Worked Steps on a Minibinder for a Protein-Tyrosine-Phosphatase

The target is a protein-tyrosine-phosphatase from Halomonadaceae.

Target sequence: MTKRILVVCTGNICRSPVAAAMLQQGLADIEVTSAGLAAGQGGADQRIAALAQADGYDLSQHQARQLDRNLLINADLVLVMSAKQRQVIAQKWPEMLGKTLMFGMWRKDKPIDDRDIPDPYQRSDEVCRLVYDTIKTASFAWREKLKNTGNKSVW

Starting design, a 73-residue minibinder: MKSSAEIIVELLFEGAKEVAELLPDKPEEAKVLISLHKEFEIARKNNNDEDFKKLANKLSDTYFKFIKKAMKQ

Computed backbone of the complex, before any changes:
């Protein structure tokens, strides 16, 4: 049975689409998808998509979609970008908290309480690039945690 | 073969231990983690996925409580 990771941000436009693509690249036996707590319209953010394309990640087929209970039920692991997003899940679907972890959980460049992935929406190109690089670093850390866990006997 | 819930419990323990090492006085946190680890050992012995899911919920709550405590100074 294929394991499923669901990556969540607010709009499913700027952060979670590229985070899912990066995580998917490193986890061949796992299906990685994304959704938004308050999904926007259309595809991935154009600036994020351009940065992703330059790194070999194709977001051209992404379409924003609303997070619902069925997506959460079907996920084995849920990754959120911020403590506030975790709080939304806690309020609406408290039974899902045990499989909801922070995408930035393994960031070594920040203190434990400052590992949220910032929202680049309507921010400068510089902020957008910094957020993109943060997601890339966090995704590589997650690849290593999940690959090592799986490589120990399960994955 | 480990379930997703068991893997998540392992990840949460790793995270919670990191946070607990940053707290200046850890005897209460150590007691909580020891108790949860005993629950984990029982769940592994029984290979009970529902026990892993319940433990993951408890440990997720513990992890975020430890983060809040670390930052209240």

Every structure here, and every gain, loss or absence of change, is a computed estimate, not a laboratory measurement.

1. Take the starting design as the running best and make two edits: S to H at position 4 and S to Y at position 60. S4, on the binder's helix 1, hydrogen-bonds to the target's D76. S60, on helix 3, hydrogen-bonds to the target's R86 and to the backbone of L97. Statement: this pair would impair recognition of the target. True? True; recognition is predicted to be impaired, and by a large margin. The model settles on no reliable arrangement, so no new contacts can be read. A plausible reason is size: both edits put a bulky ring where a small polar side chain sat. The starting design stays the running best.

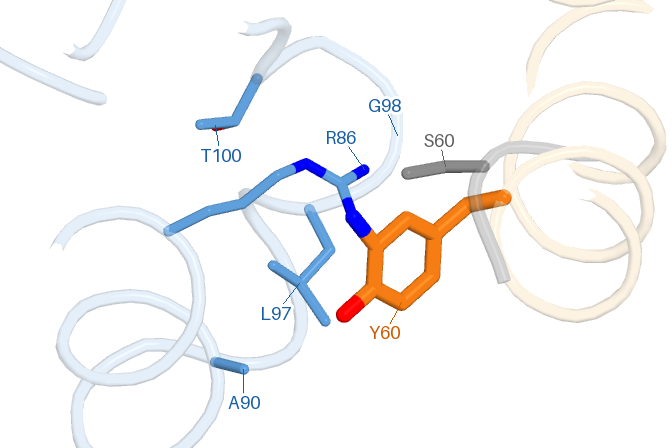
Close-up of the S to Y edit at position 60, with the old side chain in gray, the new one in orange and the target's R86, A90, L97, G98 and T100 in blue. Here and below, any dashes link polar atoms that lie close in one sampled model; the discussion ignores those that don't recur across predictions.

2. I'm deciding whether to order a variant of the starting design with four edits: L to V at position 11, N to Y at 57, S to Y at 60 and Y to I at 63. On helix 1, L11 packs against the target's L101, W106 and W142. On helix 3, N57 hydrogen-bonds to the backbone of G98, S60 bonds to R86 and the backbone of L97, and Y63 packs on M105. Does the variant bind better or worse than the running best? Much worse, by prediction. Again the modelled complex is too uncertain to read contacts from. Two small polar residues become large rings while two greasy ones shrink, which may spoil the fit, but the four edits can't be told apart. The starting design is kept.

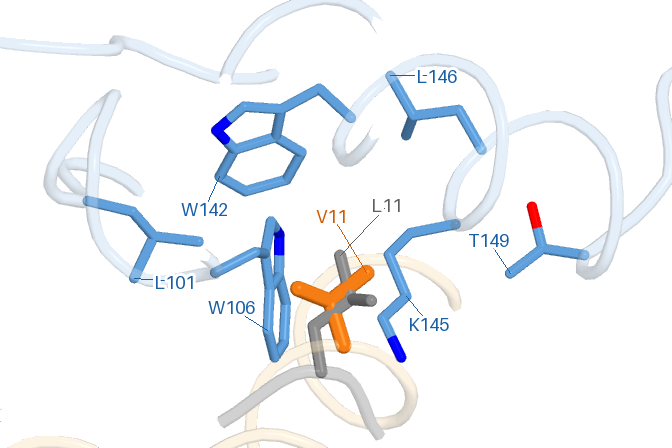
Close-up of the L to V edit at position 11, with the target's L101, W106, W142, K145, L146 and T149.

3. Still from the starting design, the next edits are S to A at position 4, I to T at 8, N to S at 48 and Y to L at 63. S4 bonds to the target's D76, I8 packs on L77 and K99 from helix 1, N48 lies in a loop without steady target contact, and Y63 packs on M105. Which direction does binding move? Downward, in the prediction, by a plain amount. A4 now packs on K3, D76 and W155, and N57 gains a bond to the backbone of L97. But T8 only grazes its neighbors, L63 loses M105, and V19 and L22 both lose I112. Swapping greasy I8 for smaller, more polar T probably weakens packing there. None of these edits is carried forward.

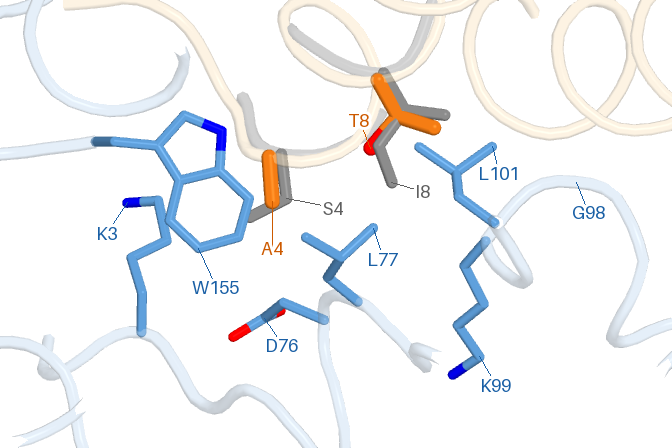
Close-up of the I to T edit at position 8 and the S to A edit at position 4, with the target's K3, D76, L77, G98, K99, L101 and W155.

4. The starting design now takes K to L at position 2, E to T at 10, L to V at 11 and D to M at 61. K2, in the loop before helix 1, and E10, on that helix, have no steady target contact. L11 packs on the target's L101, W106 and W142, and D61, on helix 3, lies at the edge of R86. Is the set expected to be affinity-enhancing or affinity-reducing? Expected to be strongly reducing. L2 gains a hydrogen bond from its backbone to K3, and T10 packs on T149. V11 keeps both tryptophans but loses L101, as a shorter side chain might. I7 also lets go of V154 and W155. These modest losses don't fully explain so large a drop. The starting design remains in place.

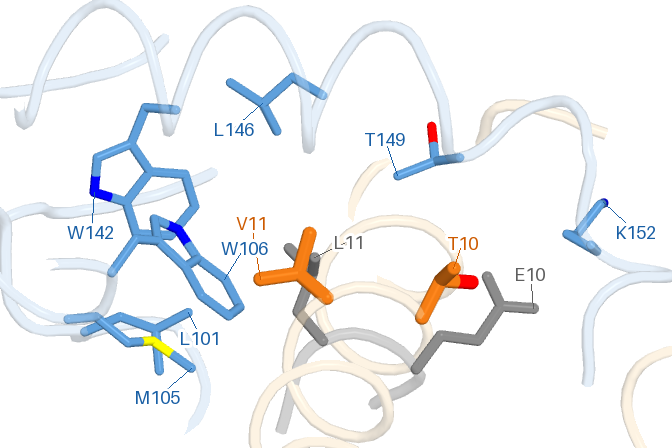
Close-up of the L to V edit at position 11 and the E to T edit at position 10, with the target's L101, M105, W106, W142, L146, T149 and K152.

5. Two edits come next: I to V at position 7 and N to Q at position 57. I7, on helix 1, packs against the target's V154 and W155. N57, on helix 3, hydrogen-bonds to the backbone of G98 and packs on that glycine. Honestly, is this pair bad news for binding? No, good news: binding is predicted to rise. V7 keeps the same two partners. Q57 bonds to the backbones of both P94 and G98 and packs on L97 as well. The longer side chain, with the same amide group, probably reaches more of the loop, though the pair was tested together. Both edits carry forward, and this becomes the running best.

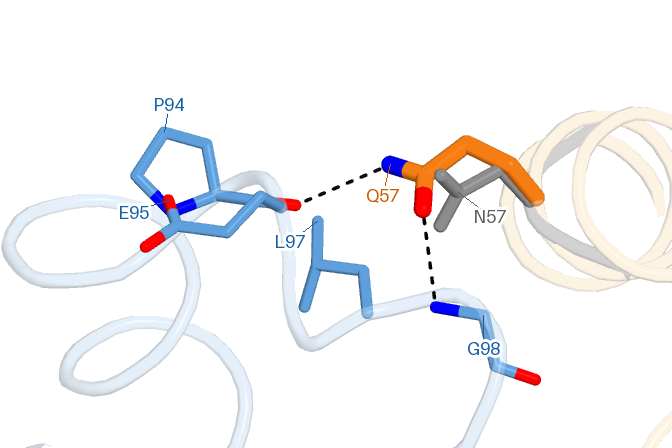
Close-up of the N to Q edit at position 57, with the target's P94, E95, L97 and G98.

6. On that new running best, E becomes G at position 14, V becomes K at 19, F becomes M at 64 and M becomes I at 71. E14 packs on the target's W106 and forms a salt bridge with K145. V19 packs on I112, F64 on R86 and M102, and M71 on D113. Statement: these edits would impair recognition. True? True, and the predicted loss is large. The binder shifts on the target. G14 has no side chain to pair with K145, K19 brings positive charge near R115, M64 loses M102, and I71 loses D113. The lost and mismatched charges are a likely part of the trouble, though no single edit can be blamed. The running best stands.

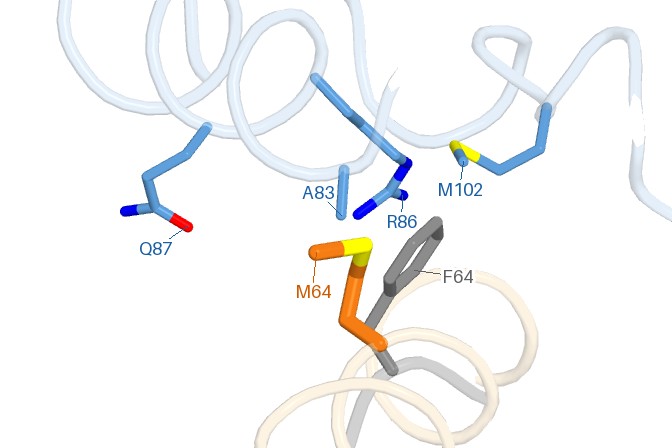
Close-up of the F to M edit at position 64, with the target's A83, R86, Q87 and M102.

7. I'm deciding on another variant of the running best: E to D at position 14, E to A at 18, S to G at 60 and F to D at 64. E14 pairs with the target's K145 and packs on W106. E18 pairs with R115 and packs on I112. S60 bonds to R86 and the backbone of L97, and F64 packs on R86 and M102. Better or worse? Much worse, in the model's estimate. D14 keeps both of its partners, and D64 even forms a salt bridge with R86. But A18 touches nothing steadily, G60 loses its hydrogen bonds, and the binder shifts. The new charge pair probably doesn't repay the lost packing and polar contacts. Nothing is carried forward.

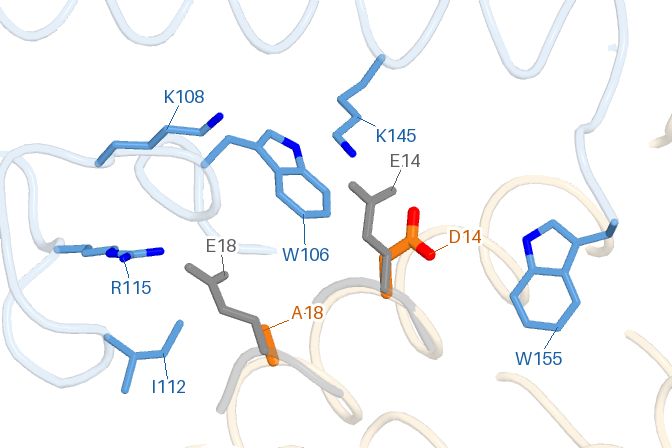
Close-up of the E to D edit at position 14 and the E to A edit at position 18, with the target's W106, K108, I112, R115, K145 and W155.

8. The running best next receives V to L at position 7, L to Q at 12, E to R at 14 and Q to L at 57. V7 packs on the target's V154 and W155, L12 on L101, and E14 on W106 with its salt bridge to K145. Q57 bonds to the backbones of P94 and G98. Which direction does binding move? Downward, with a large predicted drop. Q12 gains a bond to the backbone of G98, and R14 one to the backbone of N148, yet R14 now sits near K145 with like charge. L7 trades its partners for T149, L57 packs but can't hydrogen-bond, and the binder shifts. Reversing the charge at 14 is a reasonable suspect. The running best is unchanged.

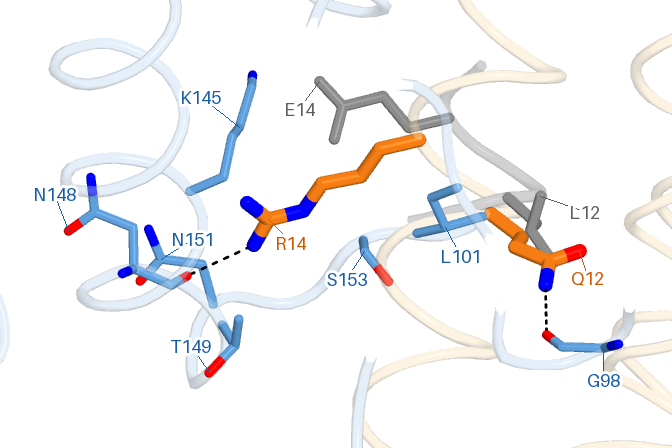
Close-up of the E to R edit at position 14 and the L to Q edit at position 12, with the target's G98, L101, K145, N148, T149, N151 and S153.

9. Now helix 1 alone changes, with L to D at position 11, E to K at 14, E to D at 18 and L to E at 22. In the running best, L11 packs on the target's L101, W106, W142 and K145, E14 pairs with K145, E18 pairs with R115, and L22 packs on I112. Are the edits expected to be affinity-enhancing or affinity-reducing? Expected to be strongly reducing. The binder is modelled in a different place altogether, where D11, K14 and D18 merely skim the target and E22 has no steady contact. A charged D is a poor match for the greasy pocket that held L11, which may help dislodge the helix. The set is dropped.

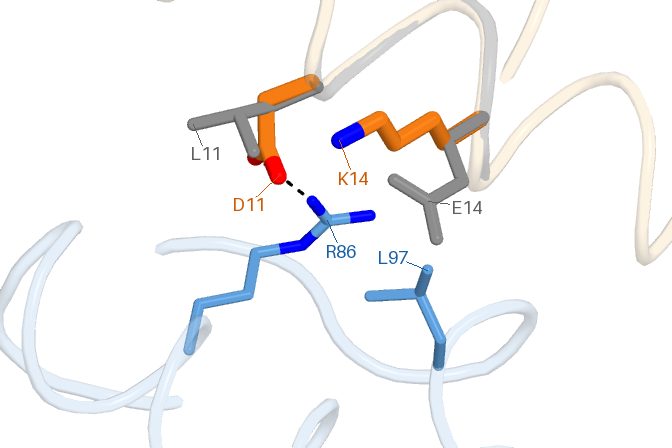
Close-up of the L to D edit at position 11 and the E to K edit at position 14, with the old binder laid onto the new pose and the target's R86 and L97.

10. The running best is edited at E to Y at position 14, A to R at 56, F to E at 64 and I to F at 67. E14 pairs with the target's K145 and packs on W106. On helix 3, A56 packs on G98, F64 on R86 and M102, and I67 on I112. Are these edits bad news? Yes, binding is predicted to suffer badly. The binder again lands in a different arrangement. Y14 packs on M105, W106 and W155 and bonds to K108, while R56 bonds to the backbone of D76 and F67 reaches A90 and Q91. E64 sits near E95, so like charges may repel there. New contacts don't make up for the lost arrangement, and the running best is retained.

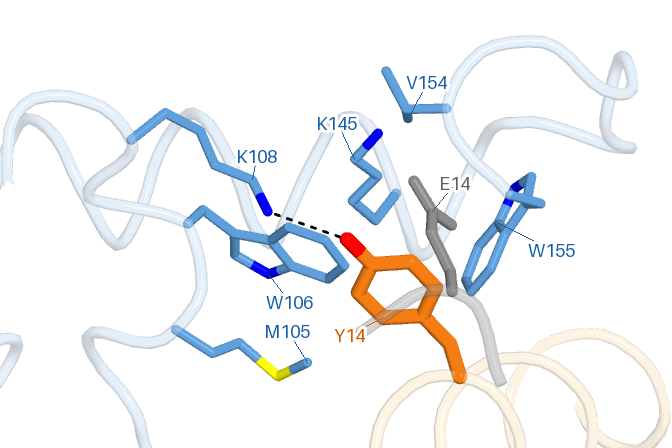
Close-up of the E to Y edit at position 14, with the target's M105, W106, K108, K145, V154 and W155.

11. Four gentler swaps follow: S to T at position 4, E to Q at 14, E to N at 18 and L to V at 22. S4 bonds to the target's K3 and D76, E14 pairs with K145, E18 pairs with R115, and L22 packs on I112. Statement: together they would impair recognition. True? True; the computed loss is large. T4 keeps K3 but not the bond to D76, and it packs on W155. Q14 still hydrogen-bonds to K145, V22 still packs on I112, but N18 loses both I112 and R115. Both swaps from E to an amide remove a negative charge facing a positive one, a likely cost. The running best holds.

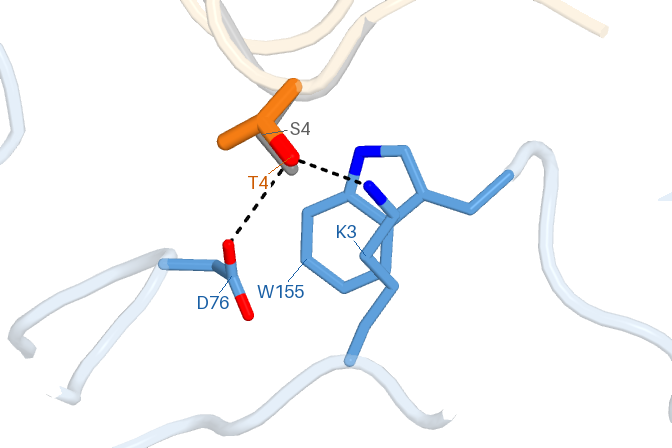
Close-up of the S to T edit at position 4, with the target's K3, D76 and W155.

12. I'm deciding on a variant with just two edits to the running best: S to A at position 4 and G to Y at position 15. S4 bonds to the target's K3 and D76. G15, on the same helix, only skirts M105 and W106. Better or worse? Worse, by a plain predicted margin. A4 gives up the hydrogen bonds and packs on D76 and W155. Y15 packs on M105, W106 and I112, but L11 loses L101 and Y63 loses M105. The large ring may crowd its neighbors, though the pair doesn't show which edit matters more. Neither is kept.

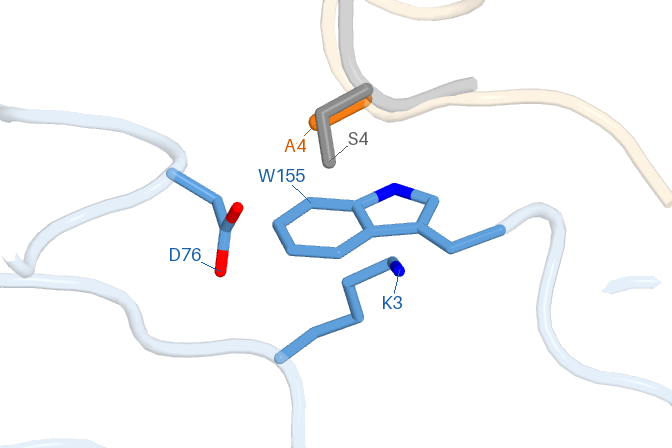
Close-up of the S to A edit at position 4, with the target's K3, D76 and W155.

13. Larger side chains go into the running best: V to F at position 7, L to W at 22, S to W at 60 and M to R at 71. V7 packs on the target's V154 and W155, L22 on I112 and M71 on D113, while S60 bonds to R86 and the backbone of L97. Which way does binding move? Downward, plainly, in the prediction. F7 adds L146, W22 adds P111, and R71 forms a salt bridge with D113. W60 packs on R86, T100 and L101, but its old hydrogen bonds go, and Q57 loses its own to P94 and G98. The bulk at 60 may disturb that polar patch. All four edits are set aside.

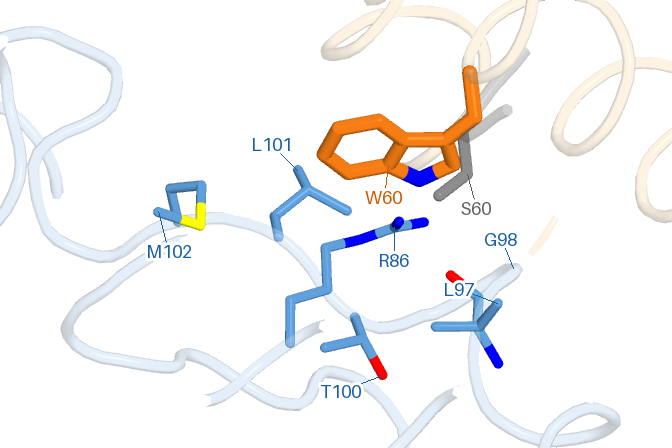
Close-up of the S to W edit at position 60, with the target's R86, L97, G98, T100, L101 and M102.

14. The running best takes S to N at position 4, L to F at 11, L to I at 12 and Q to H at 57. S4 bonds to the target's K3 and D76, L11 packs on L101, W106, W142 and K145, L12 packs on L101, and Q57 bonds to the backbones of P94 and G98. Affinity-enhancing or affinity-reducing? Expected to be strongly reducing. N4 keeps both bonds, F11 adds L146, and I12 keeps L101. H57, however, only brushes the loop that Q57 held, and Y63 loses M105. The lost hydrogen bonds at 57 are the clearest change, but they may not explain the whole drop. The running best continues.

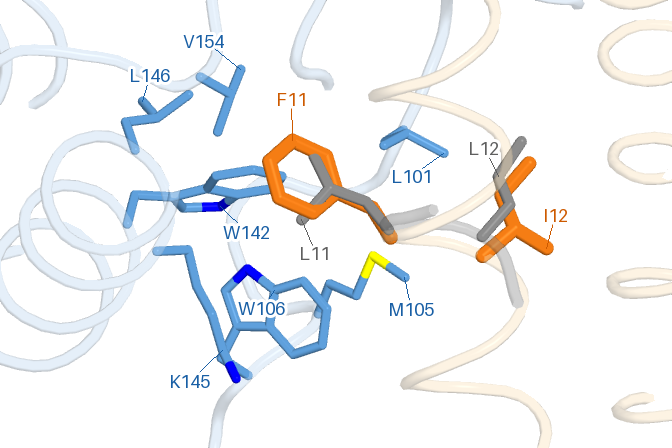
Close-up of the L to F edit at position 11 and the L to I edit at position 12, with the target's L101, M105, W106, W142, K145, L146 and V154.

15. Next, S becomes A at position 4, L becomes F at 11, V becomes A at 19 and L becomes E at 22. S4 bonds to the target's K3 and D76, L11 packs on L101, W106, W142 and K145, and both V19 and L22 pack on I112. Is this set bad news for binding? No, good news: binding is predicted to improve. A4 packs on D76 and W155, and F11 keeps every partner and adds L146. A19 still meets I112, while E22 packs on P111 and I112 and bonds to the backbone of I112. Wider aromatic packing at 11 and the new polar contact at 22 are likely contributors, not proven ones. All four edits join V7 and Q57 in the new running best.

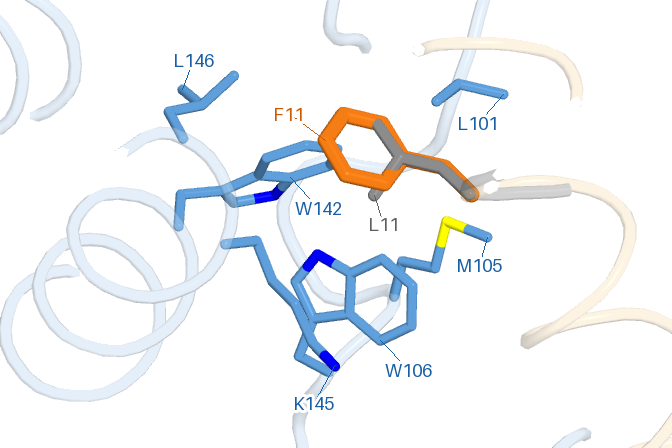
Close-up of the L to F edit at position 11, with the target's L101, M105, W106, W142, K145 and L146.

16. To this updated running best come G to Y at position 15 and F to N at position 64. G15 lies close to the target's M105 and I112 without packing firmly, and F64 packs on R86 and M102. Statement: the pair would impair recognition. True? True, with a large predicted loss. Y15 packs on M105 and I112 and bonds to the backbone of I112, and S60 now packs on L97. N64 hydrogen-bonds to R86 but no longer covers M102. Trading a broad aromatic ring for a small polar group probably costs more than the bond returns. Neither edit is carried forward.

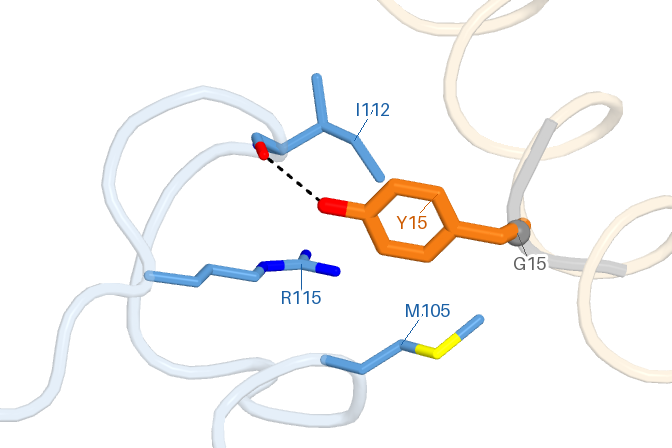
Close-up of the G to Y edit at position 15, with the target's M105, I112 and R115.

17. I'm deciding on a variant of the running best with M to S at position 1, F to L at 11, E to N at 22 and M to K at 71. M1 packs on the target's W155, F11 on L101, W106, W142, K145 and L146, and M71 on D113. E22 packs on P111 and I112 and bonds to the backbone of I112. Better or worse? Neither; predicted binding is about the same. S1 hardly meets W155, L11 loses L101 and L146, and N22 keeps only I112. K71 still packs on D113, now with opposite charge. The contacts look thinner, so they don't explain the level result. The edits aren't adopted.

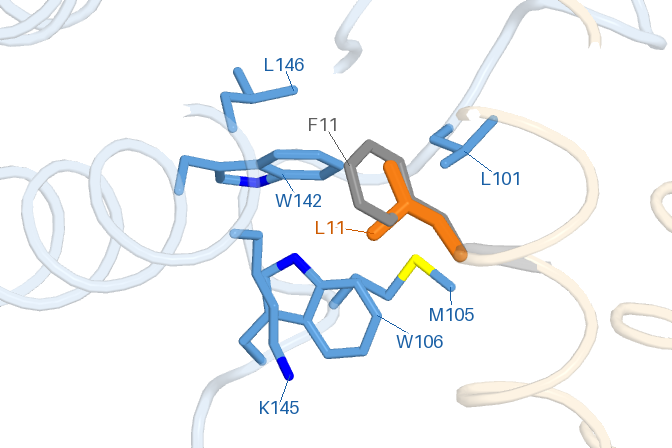
Close-up of the F to L edit at position 11, with the target's L101, M105, W106, W142, K145 and L146.

The overall best is therefore the design from step 15, which carries A4, V7, F11, A19, E22 and Q57 and is predicted to bind better than the starting design.

Final design: MKSAAEVIVEFLFEGAKEAAEELPDKPEEAKVLISLHKEFEIARKNNNDEDFKKLAQKLSDTYFKFIKKAMKQ

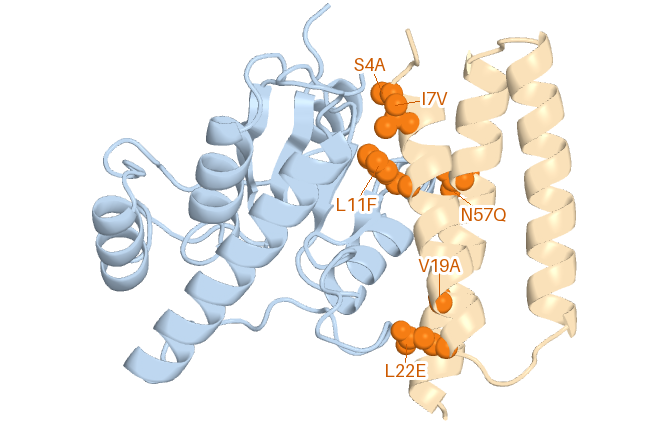
The whole final complex, with the target in pale blue, the binder in pale orange and the side chains that differ from the start as orange spheres.

What does this target want from a binder? Every step changes at least two positions, so these lessons are what the predictions favor, not isolated effects. At position 11, on helix 1, they favor a large greasy side chain against L101, W106, W142 and L146. F appears in the best design, L does about as well in one mixed set, and sets with V or D do much worse. Positions 7, 8 and 12 also suit greasy residues: V at 7 against V154 and W155, I at 8 against L77 and K99, and L at 12 against L101.

Negative charge belongs at 14 and 18, where E faces K145 and R115. Every set that replaces either one falls far behind, even when D at 14 keeps the salt bridge. On helix 3, Q at 57 suits the backbones of P94 and G98, small polar S at 60 suits R86 and L97, and aromatic F at 64 covers R86 and M102. Sets that change S60 or F64 all lose.

Some positions are more forgiving. A at 4 appears in both losing and winning sets, and E at 22 does too, so their value seems to depend on the rest of the design. The things to avoid are positive charge near K145 or R115, charge in the pocket around W106 and W142, bulk at 60, and Y at 15, which gains contacts yet sits in two losing pairs. That last case carries a general lesson: an added contact helps only if the rest of the interface keeps its place.